# Designing a minibinder for UPF0235 protein EU538_03895

The target was UPF0235 protein EU538_03895, from a Thorarchaeota archaeon.

Target sequence: MIDEAIWKGDAGTFVRVVVKTQSREEELIAGVLPRFVEINLHSPARKGKANKELLKRFSDVVGCMMSEIAIASGHKSPEKILLIAGRDAEEIREILLENV

Starting binder sequence: DGKITIEVDVDDDTFTITFESEDGEVSITGSPKDEENMKKNAPSIAELLNAVFGKDYTEETVLKFIDKAYEELKKQ

In silico complex, binder last:
Amino acid sequence: MIDEAIWKGDAGTFVRVVVKTQSREEELIAGVLPRFVEINLHSPARKGKANKELLKRFSDVVGCMMSEIAIASGHKSPEKILLIAGRDAEEIREILLENV
Amino acid sequence: DGKITIEVDVDDDTFTITFESEDGEVSITGSPKDEENMKKNAPSIAELLNAVFGKDYTEETVLKFIDKAYEELKKQ
């Protein structure tokens, strides 16, 4: 079982995020914690809205196309797993830490 | 057991493919300008699907739904 916030897979980098919806915070990344990256989103918790904002803003931060990110979600869970195709885990970690 | 939906957003000119099951969902989003990149990433998408749902999806299946999604996007 992977118990890290950011880890390497065969085809890219996985990021475990926990999202806070309807946030007034302007910064996307609230923190990089040992087990997850804390994310602020303005959108409501409705499935399509939050995922769209996350995809758009997260891809901008890490410098990739939205199509390079896949999102896995549990039902009604604020926790999501992002797969960023072809990227290195340490590269992604450095970028996220620089944007806290 | 699994449900696969393709949703087109006319205002954003994007589609979203959602692979759903009892355990959760995996979604990918594409636009007209990233068709080739999306297809290149099909192996990565299959890896995520296998991690979430087990080995229910192959790269070939992922590519099939990507192709269909781009067809639907181009109809608008």

Every structure and change in binding described here was computed, and none was measured.

## The contacts around target H75 and F14

The first candidate, S21A+E22K+M38Q, was predicted to diminish binding sharply. Binder loop residues S21 and E22 had made backbone hydrogen bonds to target H75, while M38, in the first helix, lay against target S67. The mutant could not be placed reliably, so the cause was unclear and the starting binder remained the working design.

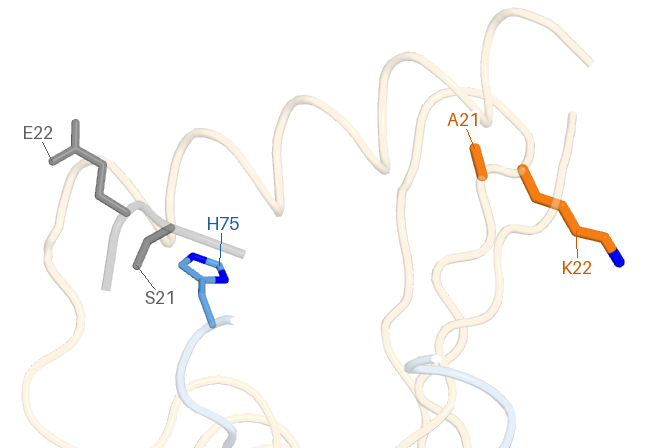
E22K and S21A overlaid on the earlier pose near target H75, with old side chains in gray, new ones in orange and target residues in blue. In every panel, a dashed line is a polar contact in that particular model; only those that persist from model to model count as bonds in the text.

E22Q+E47V+L48S was strongly disfavored by the calculation and gave no dependable pose. Besides altering the loop, it changed the helix where E47 had hydrogen-bonded to the backbone of target D10 and A11, and L48 had rested on target F14, A70, A72 and L83. Valine cannot make those side-chain bonds, and serine would cover little of that greasy patch.

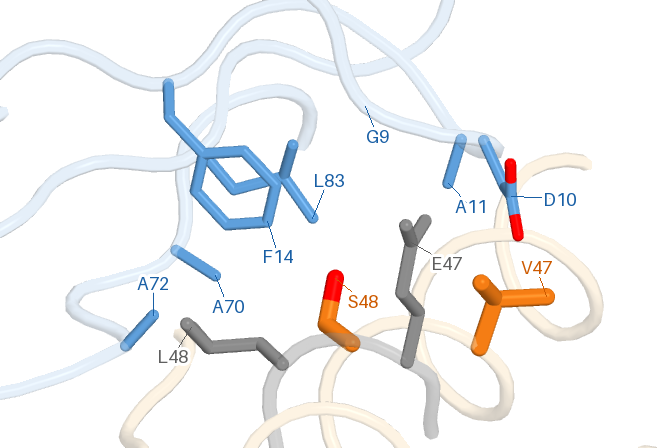
L48S and E47V with target G9, D10, A11, F14, A70, A72 and L83.

A large penalty was also computed for E22K+M38Q+E47L, again without a credible complex. Leucine removed the negative charge that binder E47 held close to target D10, but also its ability to hydrogen-bond. Any relief from repulsion was apparently outweighed, though the other two mutations could have been responsible.

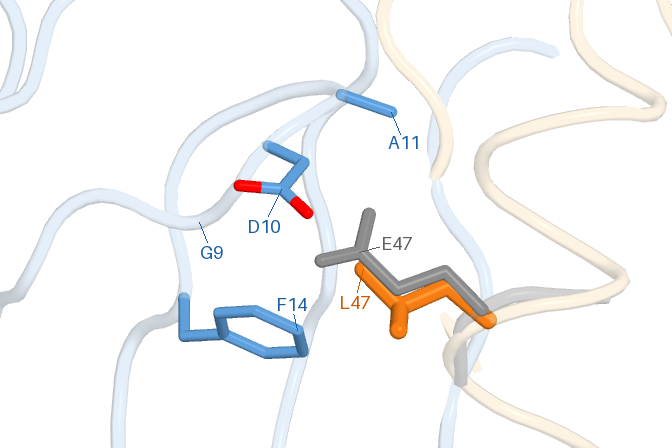
E47L overlaid on the earlier pose beside target G9, D10, A11 and F14.

## The first helix and the loops around it

D12E+N41K+S44M was expected to hurt badly. Binder D12 had formed a salt bridge with target K52, N41 had hydrogen-bonded to the backbone of target S67, and S44 had only grazed target A11, L83 and A85. All three side chains grew longer and might have crowded the interface, but no convincing pose emerged to show it.

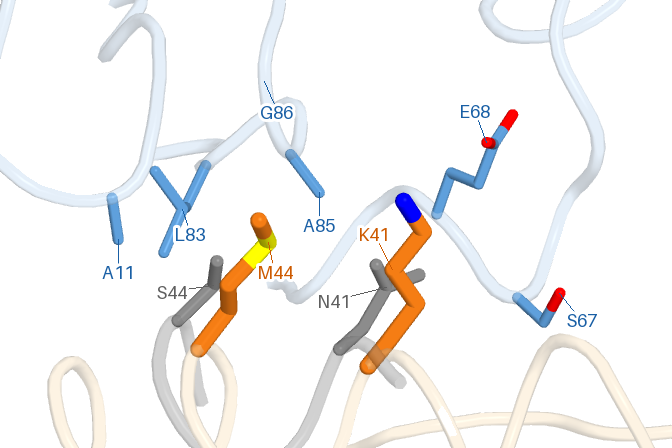
N41K and S44M among target A11, S67, E68, L83 and A85.

The calculation disfavored E20K+D34N+M38I+E47K. On the binder's second strand, K20 leaned on target H75 where E20 had paired with target K47, a plausible response to reversing the charge. Binder N34 lost the aspartate's contacts with target M65 and S67, I38 lay against target M65 instead of S67, and the new lysine at 47 only brushed target A11. The binder shifted, losing the backbone pairing of its E25 with target S73.

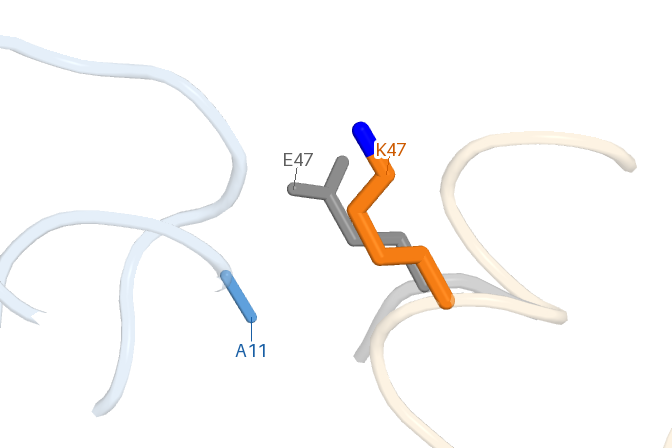
E47K near target A11, with the old binder overlaid on the new pose.

D9Q+D23E+L48Y was computed to be highly unfavorable, and its placement was uncertain. Glutamine removed the charge behind binder D9's salt bridge to target K52, while D23 had hardly reached target G74 and H75. Tyrosine brought a broad ring and a hydroxyl to the hydrophobic site of L48, which may have been a poor fit.

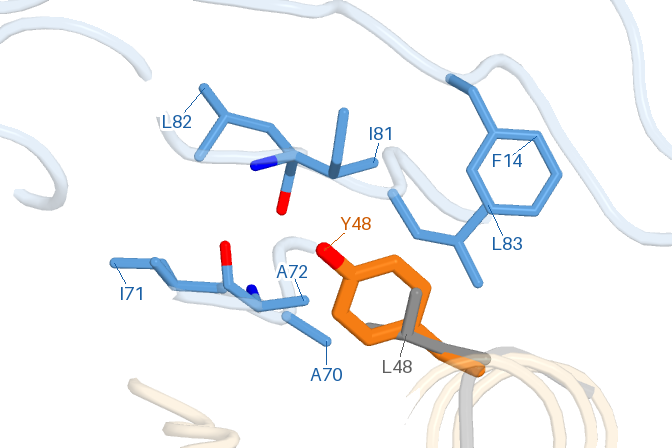
L48Y overlaid on the earlier pose, with target F14, A70, A72, I81 and L83.

D9W+T14D+N37Q was predicted to diminish binding. Binder W9 found nothing to replace the salt bridge, position 14 had no lasting contact before or after, and Q37 rested on target M65 where N37 had met target E68. In the shifted pose, binder D23 gained hydrogen bonds to target S73 and G74, but the third strand lost its backbone pairing with target I71 and S73, probably the more valuable connection.

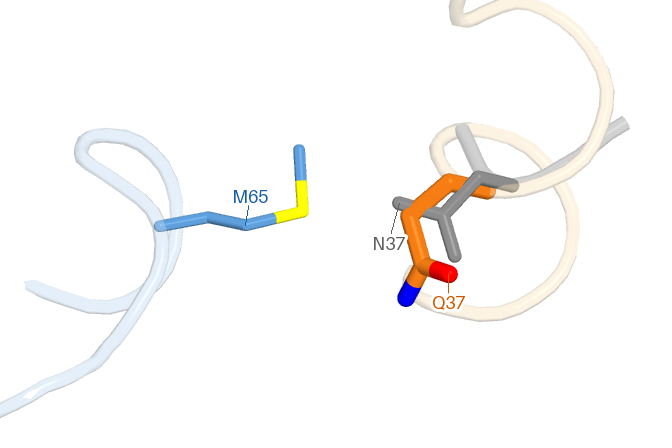
N37Q beside target M65, with the old binder overlaid on the new pose.

For D34F+N41D+L48M, the calculation was strongly unfavorable and settled on no trustworthy pose. Phenylalanine put a large ring in the binder loop facing target M65 and S67. Aspartate lacked the amide donor that N41 could offer the target backbone, and methionine replaced the branched L48 with a more flexible chain. Their effects could not be separated.

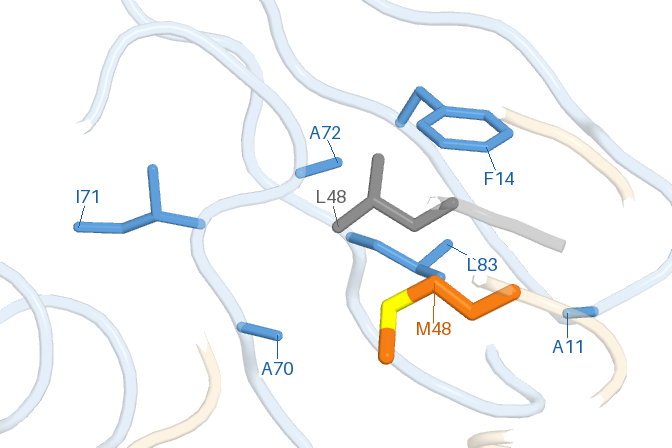
L48M with target A11, F14, A70, I71, A72 and L83.

## The third strand and nearby positions

S27M+T29I+A51F was predicted to boost binding greatly and became the working design. On the binder's third strand, M27 kept the backbone pairing with target I71 and added packing against target N51. I29 reached target K52 as well as L55, which threonine had already touched. In the helix, F51 met target W7, F14 and I81, where alanine had made no steady contact.

Binder S44 and E47 also gained packing. Burying more nonpolar surface while preserving the strand pairing probably explained the gain, although no single mutation could be credited.

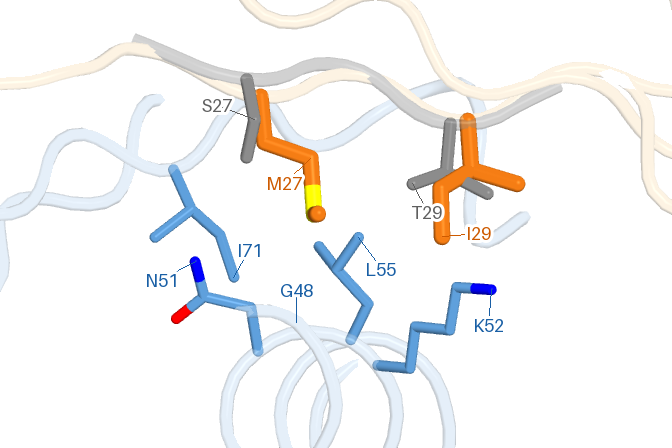
S27M and T29I with target G48, N51, K52, L55 and I71.

V8I+G24N was favored by the calculation, and both mutations were carried forward. Binder position 8 stayed clear of the target, and N24 skimmed target S73, G74 and H75 as glycine had. Binder D23 gained a backbone hydrogen bond with target H75 while S21 lost one, and L48 and F51 lost touch with target I81 and W7, respectively. These contacts did not clearly explain the improvement.

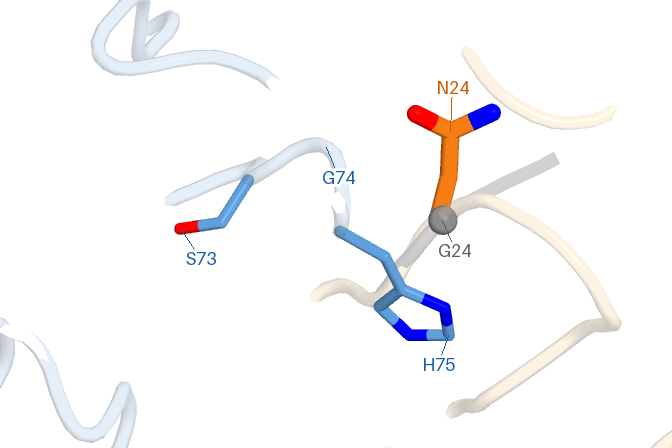
G24N beside target S73, G74 and H75.

## The helix face along target A11, E68 and A85

D34T+N41S+A46V was expected to hurt considerably. Binder T34 lost the aspartate's hydrogen bond to target S67 and scarcely reached target M65. S41 bonded to target E68 instead of the S67 backbone, while position 46 remained uninvolved. The binder moved, giving up contacts with target A72 and S73 and the D9 salt bridge. Releasing both holds on target S67 together may have let it slide.

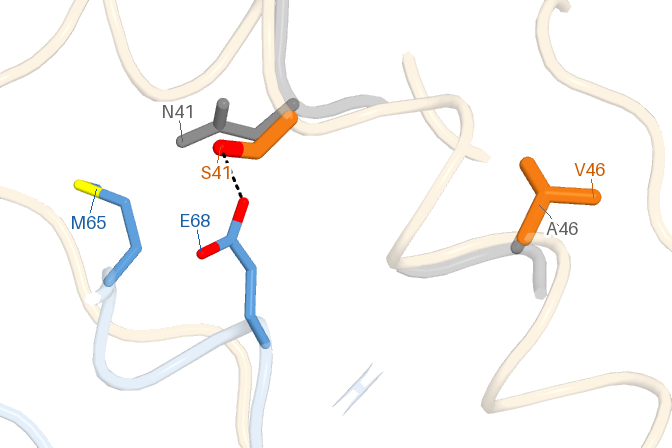
N41S and A46V with target M65 and E68, the old binder overlaid on the new pose.

The calculation weighed heavily against S21D+N41H+S44L+L48Q. Binder D21 gained a backbone hydrogen bond to target H75, H41 lost the bond to target S67, and L44 touched target A11 and A85 just as serine had. Q48 kept only target L83 from leucine's broad footprint, and binder F51 came away from target F14. A polar amide in this hydrophobic patch was a likely contributor.

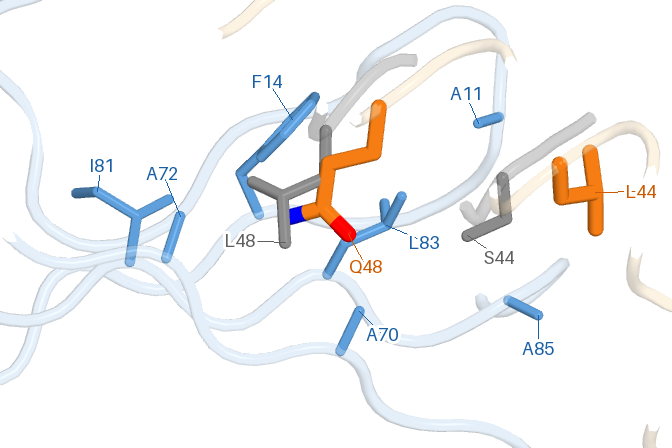
L48Q and S44L with target A11, F14, A70, A72, I81, L83 and A85.

D12N+S44A+V52I was computed to be roughly neutral and was not kept. Binder D12 had been only marginally in contact by this stage, and N12 made no steady contact. A44 added target L83 to its neighbors, and binder I52 settled against target A72, which valine had grazed. Binder F51 regained target W7, but the loss of the D9 salt bridge may have offset these gains.

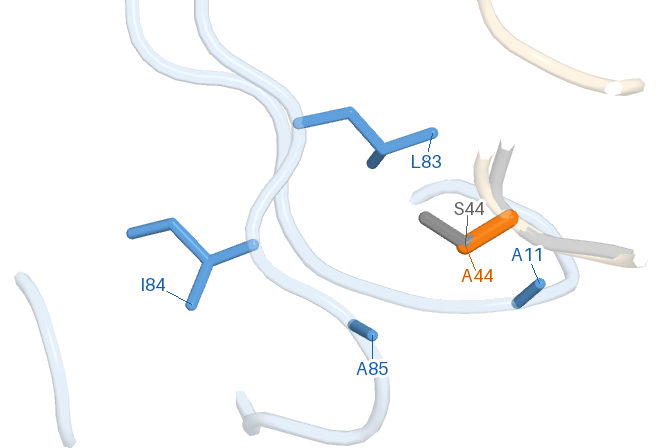
S44A with target A11, L83, I84 and A85.

M27Q+N41R+S44D+E47K was predicted to diminish binding severely. Binder Q27 kept its strand pairing and hydrogen-bonded to target N51, but the helix lost ground. R41 retained only target A85, and D44 and the lysine at 47 only target A11, while L48 left target I71 and A72. Although lysine might seem a good partner for target D10, glutamate's backbone bonds and packing appeared to suit this site better.

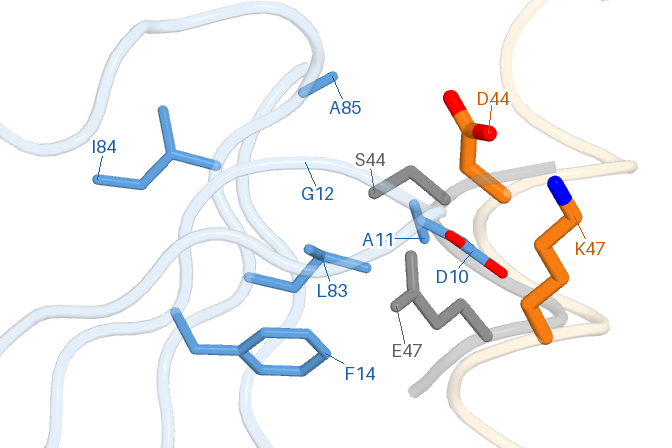
E47K and S44D with target D10, A11, G12, F14, L83 and A85.

E22H+S44Y was computed to be unfavorable. Binder H22 lost the backbone hydrogen bond to target H75, although D23 came to rest against that residue. For all its size, Y44 reached only target A11 and A85, as serine had. Either the altered loop or the extra bulk could have accounted for the decline.

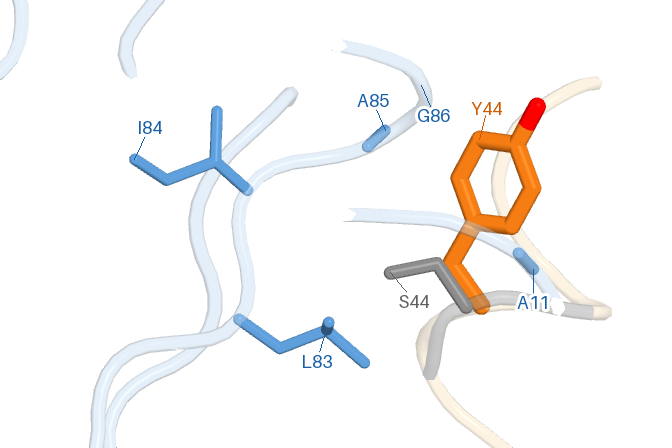
S44Y with target A11, L83, I84, A85 and G86.

M38A+N41S+S44A+I45T was expected to help and became the working design. Binder A38 and S41 barely reached the target, surrendering the packing and hydrogen bond at target S67, and T45 newly brushed target A70. A44 added target L83, and L48 regained target I81. Smaller side chains may have let the helix sit more snugly. N41S and S44A had each appeared in a rejected candidate, so their value seemed to depend on context, if they contributed at all.

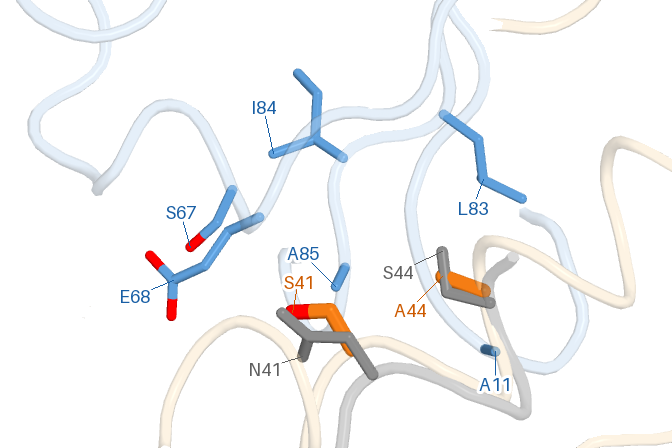
S44A and N41S with target A11, S67, E68, L83 and A85.

## The paired strand and the patch around target M65

E25F+I28L+D34P+L48F was heavily disfavored by the calculation and yielded no reliable complex. On the binder's third strand, E25 had paired with target S73 and I28 had lain against target A70. Proline removed the side chain with which D34 bonded to target S67, and phenylalanine may have overfilled the site of L48. Any of these could have upset the fit.

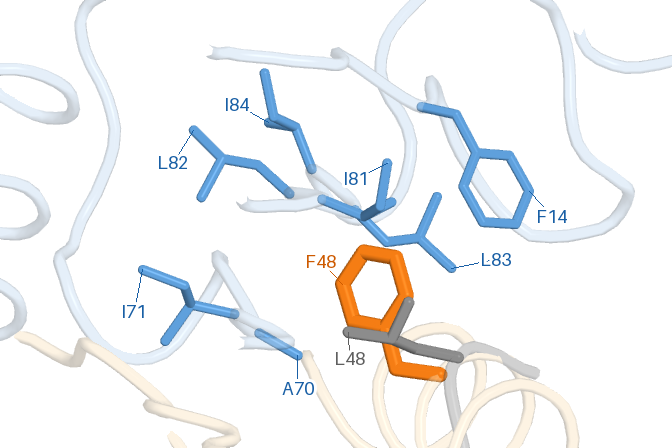
L48F overlaid on the earlier pose, with target F14, A70, I71, I81 and L83.

S21D+N37K was predicted to leave binding essentially unchanged and was not adopted. Binder position 21 stayed at the fringe of target H75. K37 still lay against target M65 and E68 but lost asparagine's hydrogen bond to the latter, and binder D34 stopped packing on target S67. Placing opposite charges side by side brought no computed benefit here.

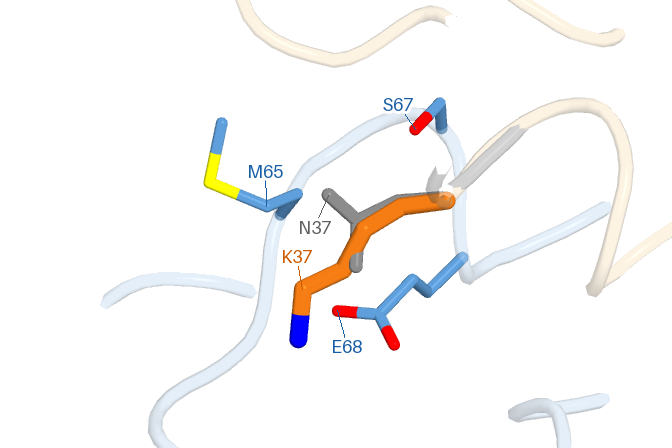
N37K with target M65, S67 and E68.

## The whole interface

The best design carried V8I+G24N+S27M+T29I+M38A+N41S+S44A+I45T+A51F. It was predicted to bind far better than the starting binder, and its interface was modelled with confidence.

Final binder sequence: DGKITIEIDVDDDTFTITFESEDNEVMIIGSPKDEENAKKSAPATAELLNFVFGKDYTEETVLKFIDKAYEELKKQ

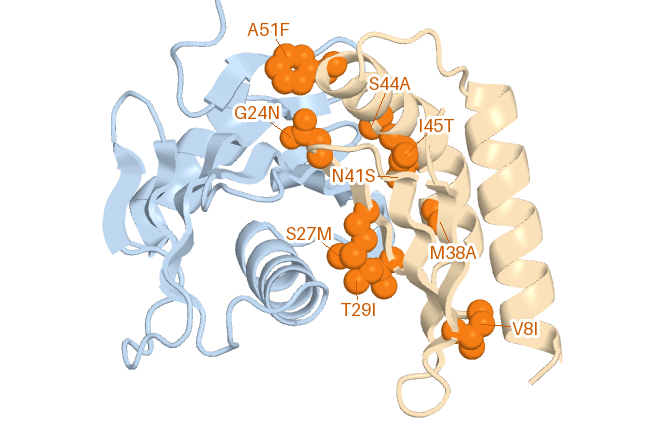
The final complex, with the target in pale blue, the binder in pale orange and side chains that differ from the start as orange spheres.

Because mutations always came in groups, preferences at single positions remained inferences. The predictions favored a binder strand paired through E25 and M27 with the backbone of target S73 and I71. Hydrophobic side chains suited binder positions 26 to 29, covering target A72, N51, A70, K52 and L55.

On the helix, the predictions favored L48 in the hydrophobic patch around target F14 and L83, with aromatic F51 alongside, finally resting on target I2 and F14. They favored keeping E47 for its bonds to the backbone of target D10 and A11, despite the like charge nearby, and accommodated small side chains at 38, 41 and 44. Around the rim, they retained binder D9 against target K52, D34 at target S67, N37 at target E68, and E20, E22 and D23 at target H75.

The changes to avoid, going by these predictions, were bulk or charge at binder positions 41 and 44, and replacement of E22, D34, E47 or L48. Every candidate containing one was disfavored, as was every candidate that shifted the binder and broke its strand pairing.